Mutations at the interface of a nanobody with a transposase zinc-ribbon domain-containing protein

The binder covers a surface of helices and adjoining loops, with aromatic, aliphatic and charged side chains, on a transposase zinc-ribbon domain-containing protein from Reyranella soli. All structures and changes in binding described here come from computation, and none from measurement.

Target sequence: MEQELNRRTREALAMFADEVSAHRYLERVLWPDGVRCPRCRSGSRVRKLNGASTRAGTYKCYGCRKMFSLLHGTVMSSSHVPAHKWLQAIYLTDGGTRPMRPYHLHRILDVSFKTASSMMRRICEE

Starting nanobody: QVQLQESGGGLVQPGGSLRLSCAASGSTSSILRMGWYRQAPGKQRELVAAIFSFGSTNYADSVKGRFTISRDNAKNTVYLQMNSLKPEDTAVYYCTARSLSGSGLYWGQGTQVTVSS

Nanobody residues are numbered sequentially, without an antibody scheme. In the starting model, CDR1 and CDR2 lie against the target's helical residues, including Tyr25, Ile90 and Tyr91. Framework Leu47 rests on the target loop from Gly95 to Thr97, Arg33 and Arg98 form salt bridges with target Asp94, and CDR3 reaches target Val75 and Ile123. Every mutation is in the binder, and each candidate is built from and compared with the current lead, initially the starting nanobody.

(1) The F52I variant is predicted to bind far more weakly than the current lead. Phe52 in CDR2 packs against target Tyr91. Isoleucine keeps that contact, but the hydrogen bonds from binder Ser53 to target Tyr25 and from binder Ser56 to Tyr91 disappear. A flat ring may seat this loop against the tyrosine in a way that a branched aliphatic side chain cannot. Phe52 stays.

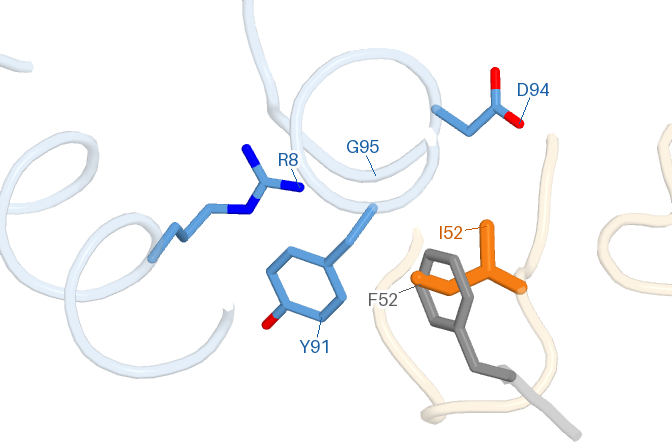
F52I near target Tyr91, Asp94 and Gly95, with the old side chain in gray, the new one in orange and target residues in blue. Dashes in these pictures mark polar contacts in a single prediction; the description keeps to bonds found in a majority of the models.

(2) In the prediction, N58H/G104D seems to hurt binding severely. Asn58 in CDR2 hydrogen-bonds to target Glu4, Arg7 and the backbone of Gly95, whereas Gly104 in CDR3 only grazes target Glu125. The variant cannot be placed reliably on the target. Histidine may fit the asparagine's polar network poorly, or aspartate may be repelled by Glu125, but the effects cannot be separated. Neither mutation is kept.

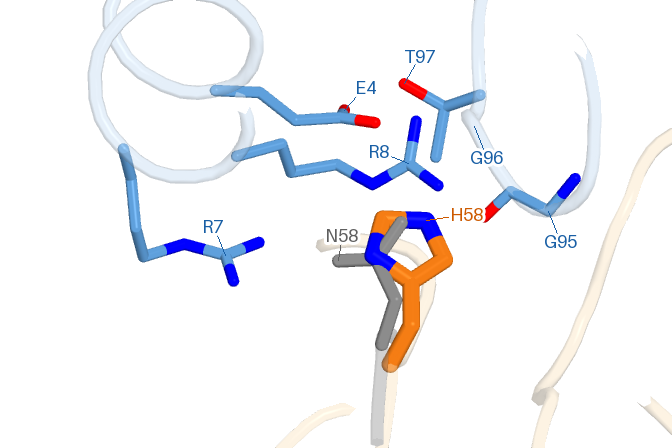
N58H, laid onto the earlier design's pose, with target Glu4, Arg7 and Gly95.

(3) L100D is a probable large impairment of computed binding. Leu100 in CDR3 makes a main-chain hydrogen bond with the backbone of target Val75, and it lies near target Leu26, Leu30, Leu87 and Ile90. No dependable binding mode emerges with aspartate. Although the hydrogen bond needs no particular side chain, a charge is probably costly to bury among these nonpolar neighbors. Leucine is retained.

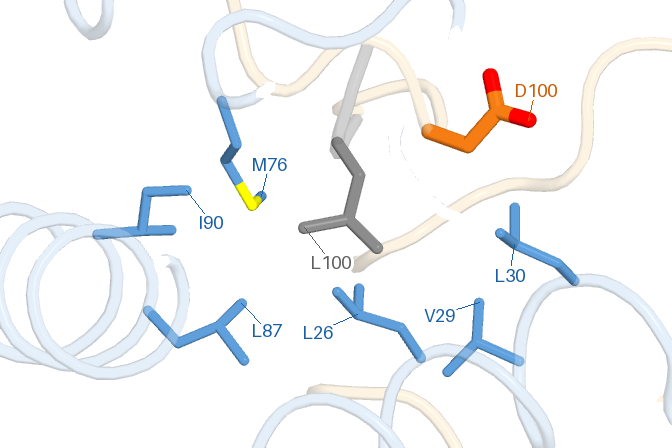
L100D among target Leu26, Val29, Leu30, Leu87 and Ile90.

(4) Against the current lead, R98F/L100D is expected to bind far more weakly. Arg98 in CDR3 packs against target Asp94 and Ile123, forming a salt bridge with the former and a hydrogen bond to the backbone of the latter. Phenylalanine can make neither polar interaction, and the model again finds no convincing placement. Because L100D does similar damage alone, the cost of R98F is unknown. The pair is discarded.

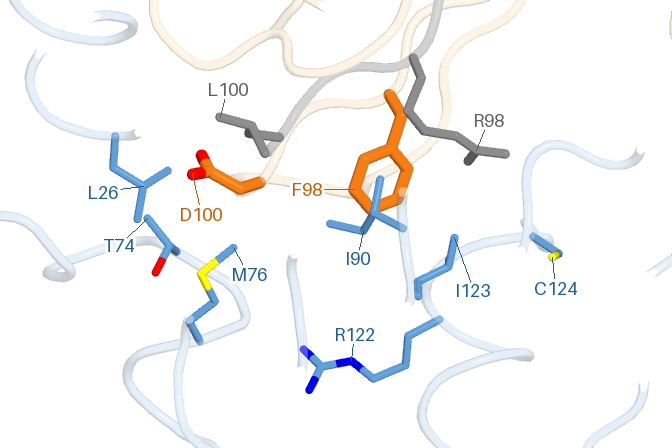
R98F/L100D with target Leu26, Ile90, Arg122 and Ile123.

(5) S30G appears to help predicted binding. Ser30 in CDR1 makes only marginal contact with target Leu30, while Gly30 forms a backbone-to-backbone hydrogen bond with target Val29. Glycine's small size and conformational freedom plausibly let the loop settle closer to this helix. The candidate becomes the current lead.

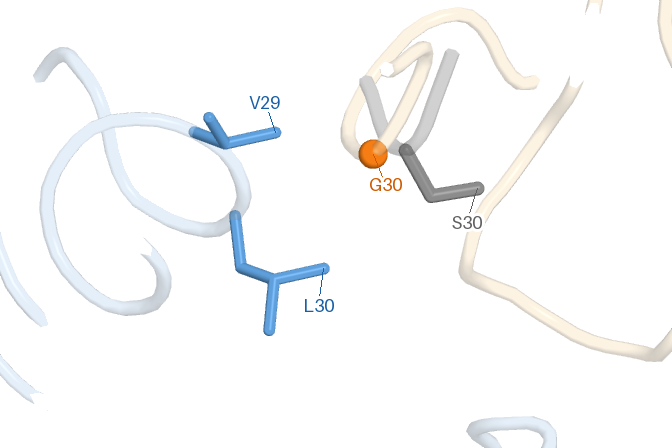
S30G beside target Val29 and Leu30.

(6) For N58Y, the model indicates a large impairment. The hydrogen bonds of Asn58 to target Glu4, Arg7 and Gly95 give way to packing and a backbone hydrogen bond at target Gly96. Binder Leu47 loses contact with Gly96 and Thr97, and binder Ser56 loses a hydrogen bond it makes to target Glu11 in the current lead, although Leu100 gains contact with target Leu30. The site seems to suit a compact amide better than a ring, which would also fit the histidine result. Asn58 stays.

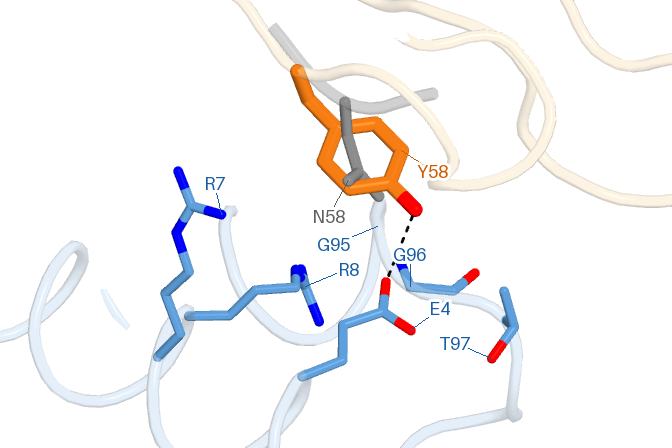
N58Y with target Glu4, Arg7, Gly95, Gly96 and Thr97.

(7) The T57Y variant and the current lead are predicted to bind about equally. Thr57 in CDR2 only brushes target Arg7, and tyrosine does the same. The added ring apparently finds nothing to pack against, and the mutation is not carried forward.

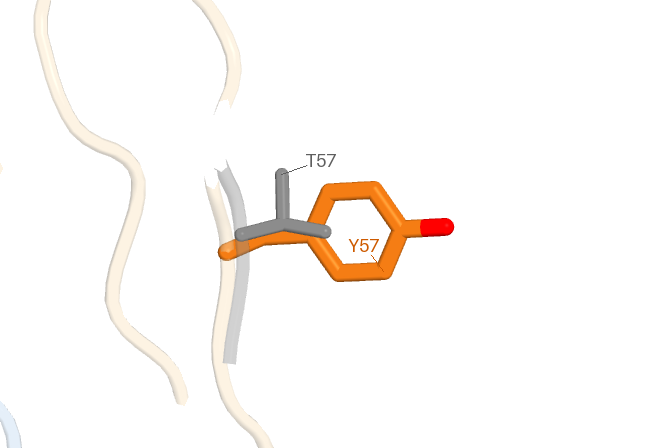
T57Y, with no target residue close enough to be drawn.

(8) G102R seems to strengthen modelled binding. Gly102 in CDR3 hydrogen-bonds through its backbone to that of target Gly73. Arginine gives this up and packs against target Val75, while binder Leu100 gains packing with target Leu26, Leu30 and Thr74. The added nonpolar contact, to which arginine's long aliphatic stem can contribute, presumably outweighs the like charge of nearby target Arg122. The current lead now carries S30G/G102R.

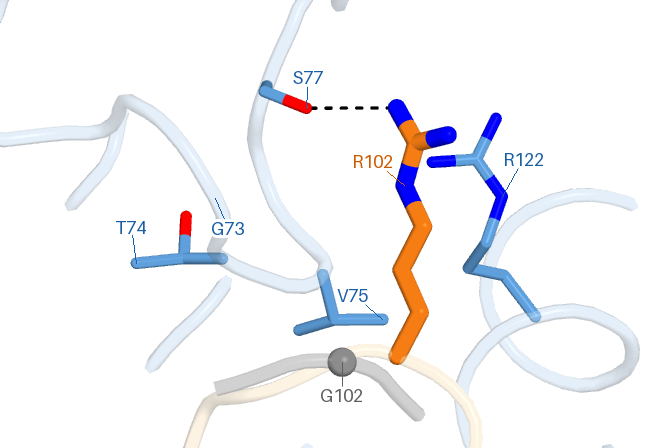
G102R with target Gly73, Thr74, Val75 and Arg122.

(9) F52N/F54V is a probable large loss in computed binding. In CDR2, Asn52 barely reaches target Met15 and Tyr91, where Phe52 packed against Tyr91, and Val54 keeps the contact of Phe54 with target Tyr25. Binder Ser56 loses its hydrogen bond to target Glu11. CDR3 also rearranges: Arg102 leaves target Arg122 for a salt bridge with Glu126, and Ser103 trades packing on Glu126 for a hydrogen bond to the Arg122 backbone. These gains, and a contact between binder Leu32 and target Val29, do not appear to compensate. Losing the ring at 52 could explain the result, as with F52I, but the share of F54V is unresolved. Both phenylalanines are retained.

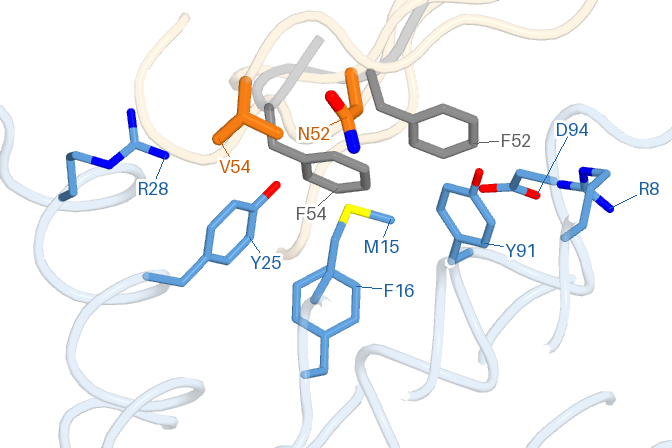
F52N/F54V with target Met15, Phe16, Tyr25 and Tyr91.

(10) T57V is expected to bind about as well as the current lead. Valine replaces the threonine hydroxyl with a methyl group and keeps the same faint contact with target Arg7. Together with T57Y, this suggests that the side chain contributes little to the interface. Thr57 remains.

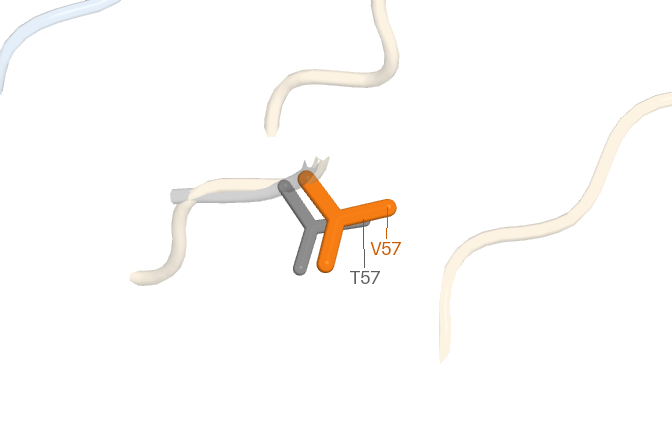
T57V, with no target residue near enough to be shown.

(11) I31M looks neutral for predicted binding. Ile31 in CDR1 only skims target Val29, and the longer, more flexible methionine engages it no further. The current lead is unchanged.

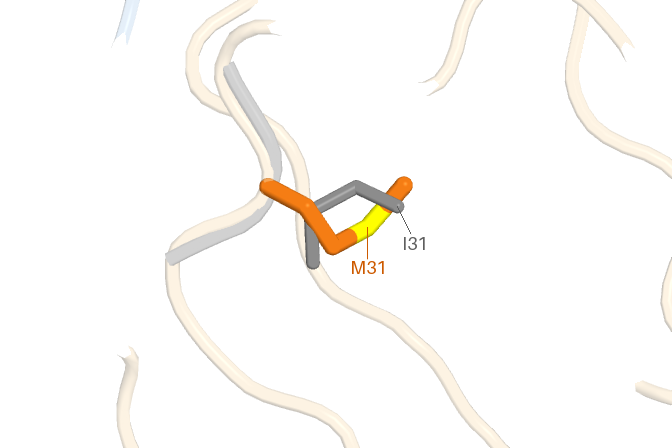
I31M, with no target residue close enough to be drawn.

(12) L32N/S56A is a probable improvement in modelled binding. In CDR1, Leu32 packs against target Ile90, whereas Asn32 hydrogen-bonds to target Tyr25. In CDR2, Ser56 hydrogen-bonds to target Glu11 and Tyr91, whereas Ala56 simply packs against Tyr91. Binder Ser53 loses its hydrogen bond to Tyr25, and Leu100 loses contact with target Leu26 and Thr74. Asparagine may be a better partner for the tyrosine, or a methyl group may suit the face of Tyr91, but neither mutation is tested alone. The serine hydrogen bonds are evidently dispensable here, so their loss need not be what harms earlier candidates. Both mutations join the current lead.

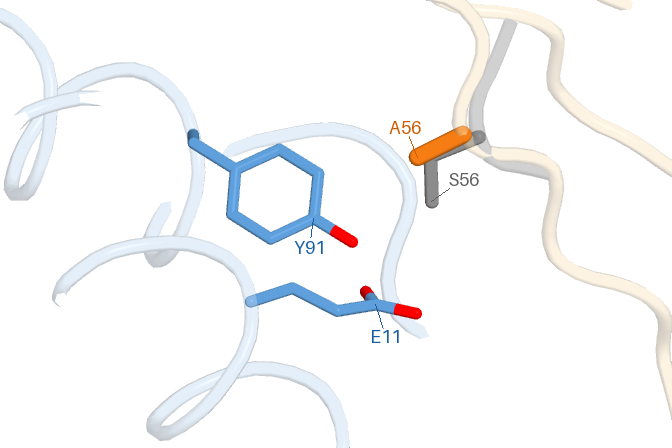
S56A with target Glu11 and Tyr91.

(13) The I31N variant is predicted to bind much like the current lead. Asparagine has the same marginal contact with target Val29 as isoleucine. Since polar and nonpolar replacements fare alike, this side chain probably lies outside the working interface. Ile31 is left in place.

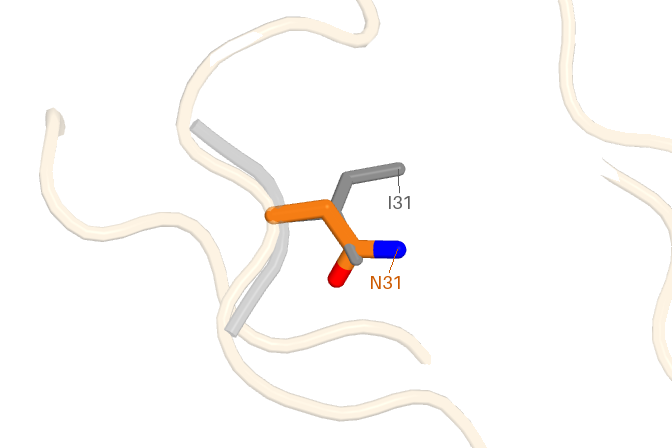
I31N, with no target residue near enough to be shown.

(14) L100R seems to damage computed binding severely. In the current lead, Leu100 packs against target Leu30 and keeps its backbone hydrogen bond with target Val75. With arginine, the complex has no trustworthy arrangement. Charges of both signs now fare badly here, which points to a need for a nonpolar side chain, although no other uncharged residue is tried. Leu100 stays.

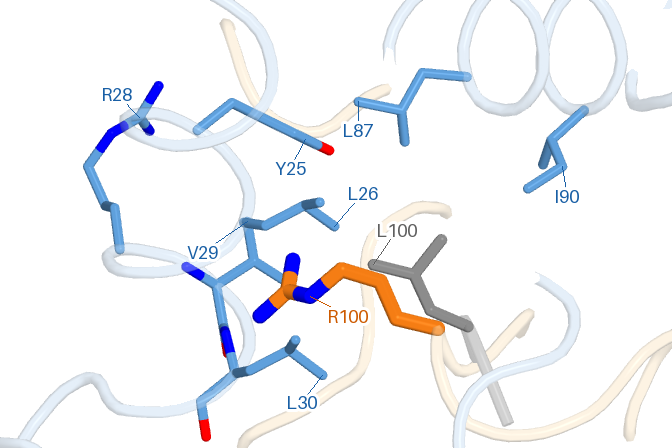
L100R, laid onto the earlier design's pose, with target Leu26, Val29, Leu30, Leu87 and Ile90.

(15) A50L is a probable impairment of predicted binding. Ala50 in CDR2 scarcely meets target Gly95. Leucine packs against both Asp94 and Gly95, and binder Leu100 gains contact with target Val29. However, binder Ser29 loses contact with target Pro32, Asn32 loses its hydrogen bond to target Tyr25, and Leu47 leaves target Gly96. The extra bulk may shift the nanobody enough to disturb better contacts elsewhere. Alanine is retained.

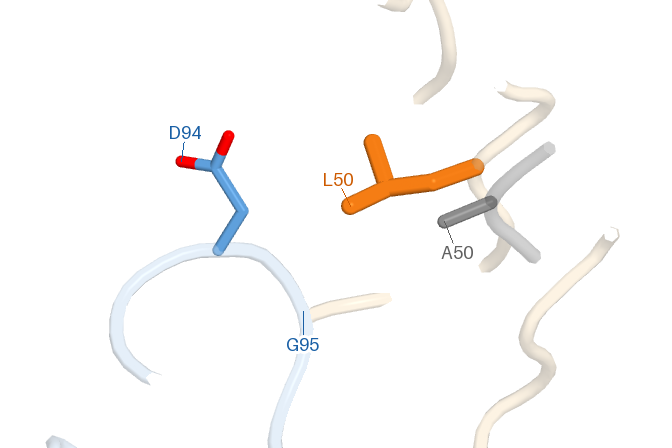
A50L beside target Asp94 and Gly95.

The best design overall is candidate 12, carrying S30G/L32N/S56A/G102R. It is predicted to bind far better than the starting nanobody, with a confidently modelled interface.

Final nanobody: QVQLQESGGGLVQPGGSLRLSCAASGSTSGINRMGWYRQAPGKQRELVAAIFSFGATNYADSVKGRFTISRDNAKNTVYLQMNSLKPEDTAVYYCTARSLSRSGLYWGQGTQVTVSS

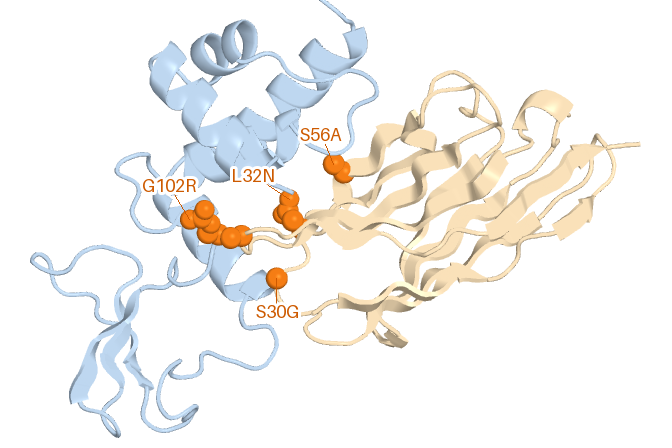
The final complex, with the target in pale blue, the binder in pale orange and the side chains that differ from the start as orange spheres.

The predictions favor a binder that meets the target's aromatic patch with rings: Phe52 against Tyr91, and Phe54 across Met15, Phe16, Tyr25 and Tyr91, though only position 52 is tested alone. They also favor a nonpolar Leu100 by target Leu30, a compact polar Asn58 between target Arg7 and Gly95, and a small residue at 50 beside the loop that Leu47 covers. Gly30 allows backbone pairing with target Val29, Arg102 adds packing on target Val75, and Asn32 and Ala56 are favored as a pair. Arg33 and Arg98 keep their salt bridges to target Asp94, but their individual value is untested.

The predictions argue against charge at 100, a ring at 58, added bulk at 50 and loss of the aromatic side chain at 52. Positions 31 and 57 tolerate the substitutions tried but gain nothing from them. Across this surface, a new local contact is expected to help only when the rest of the interface remains well seated.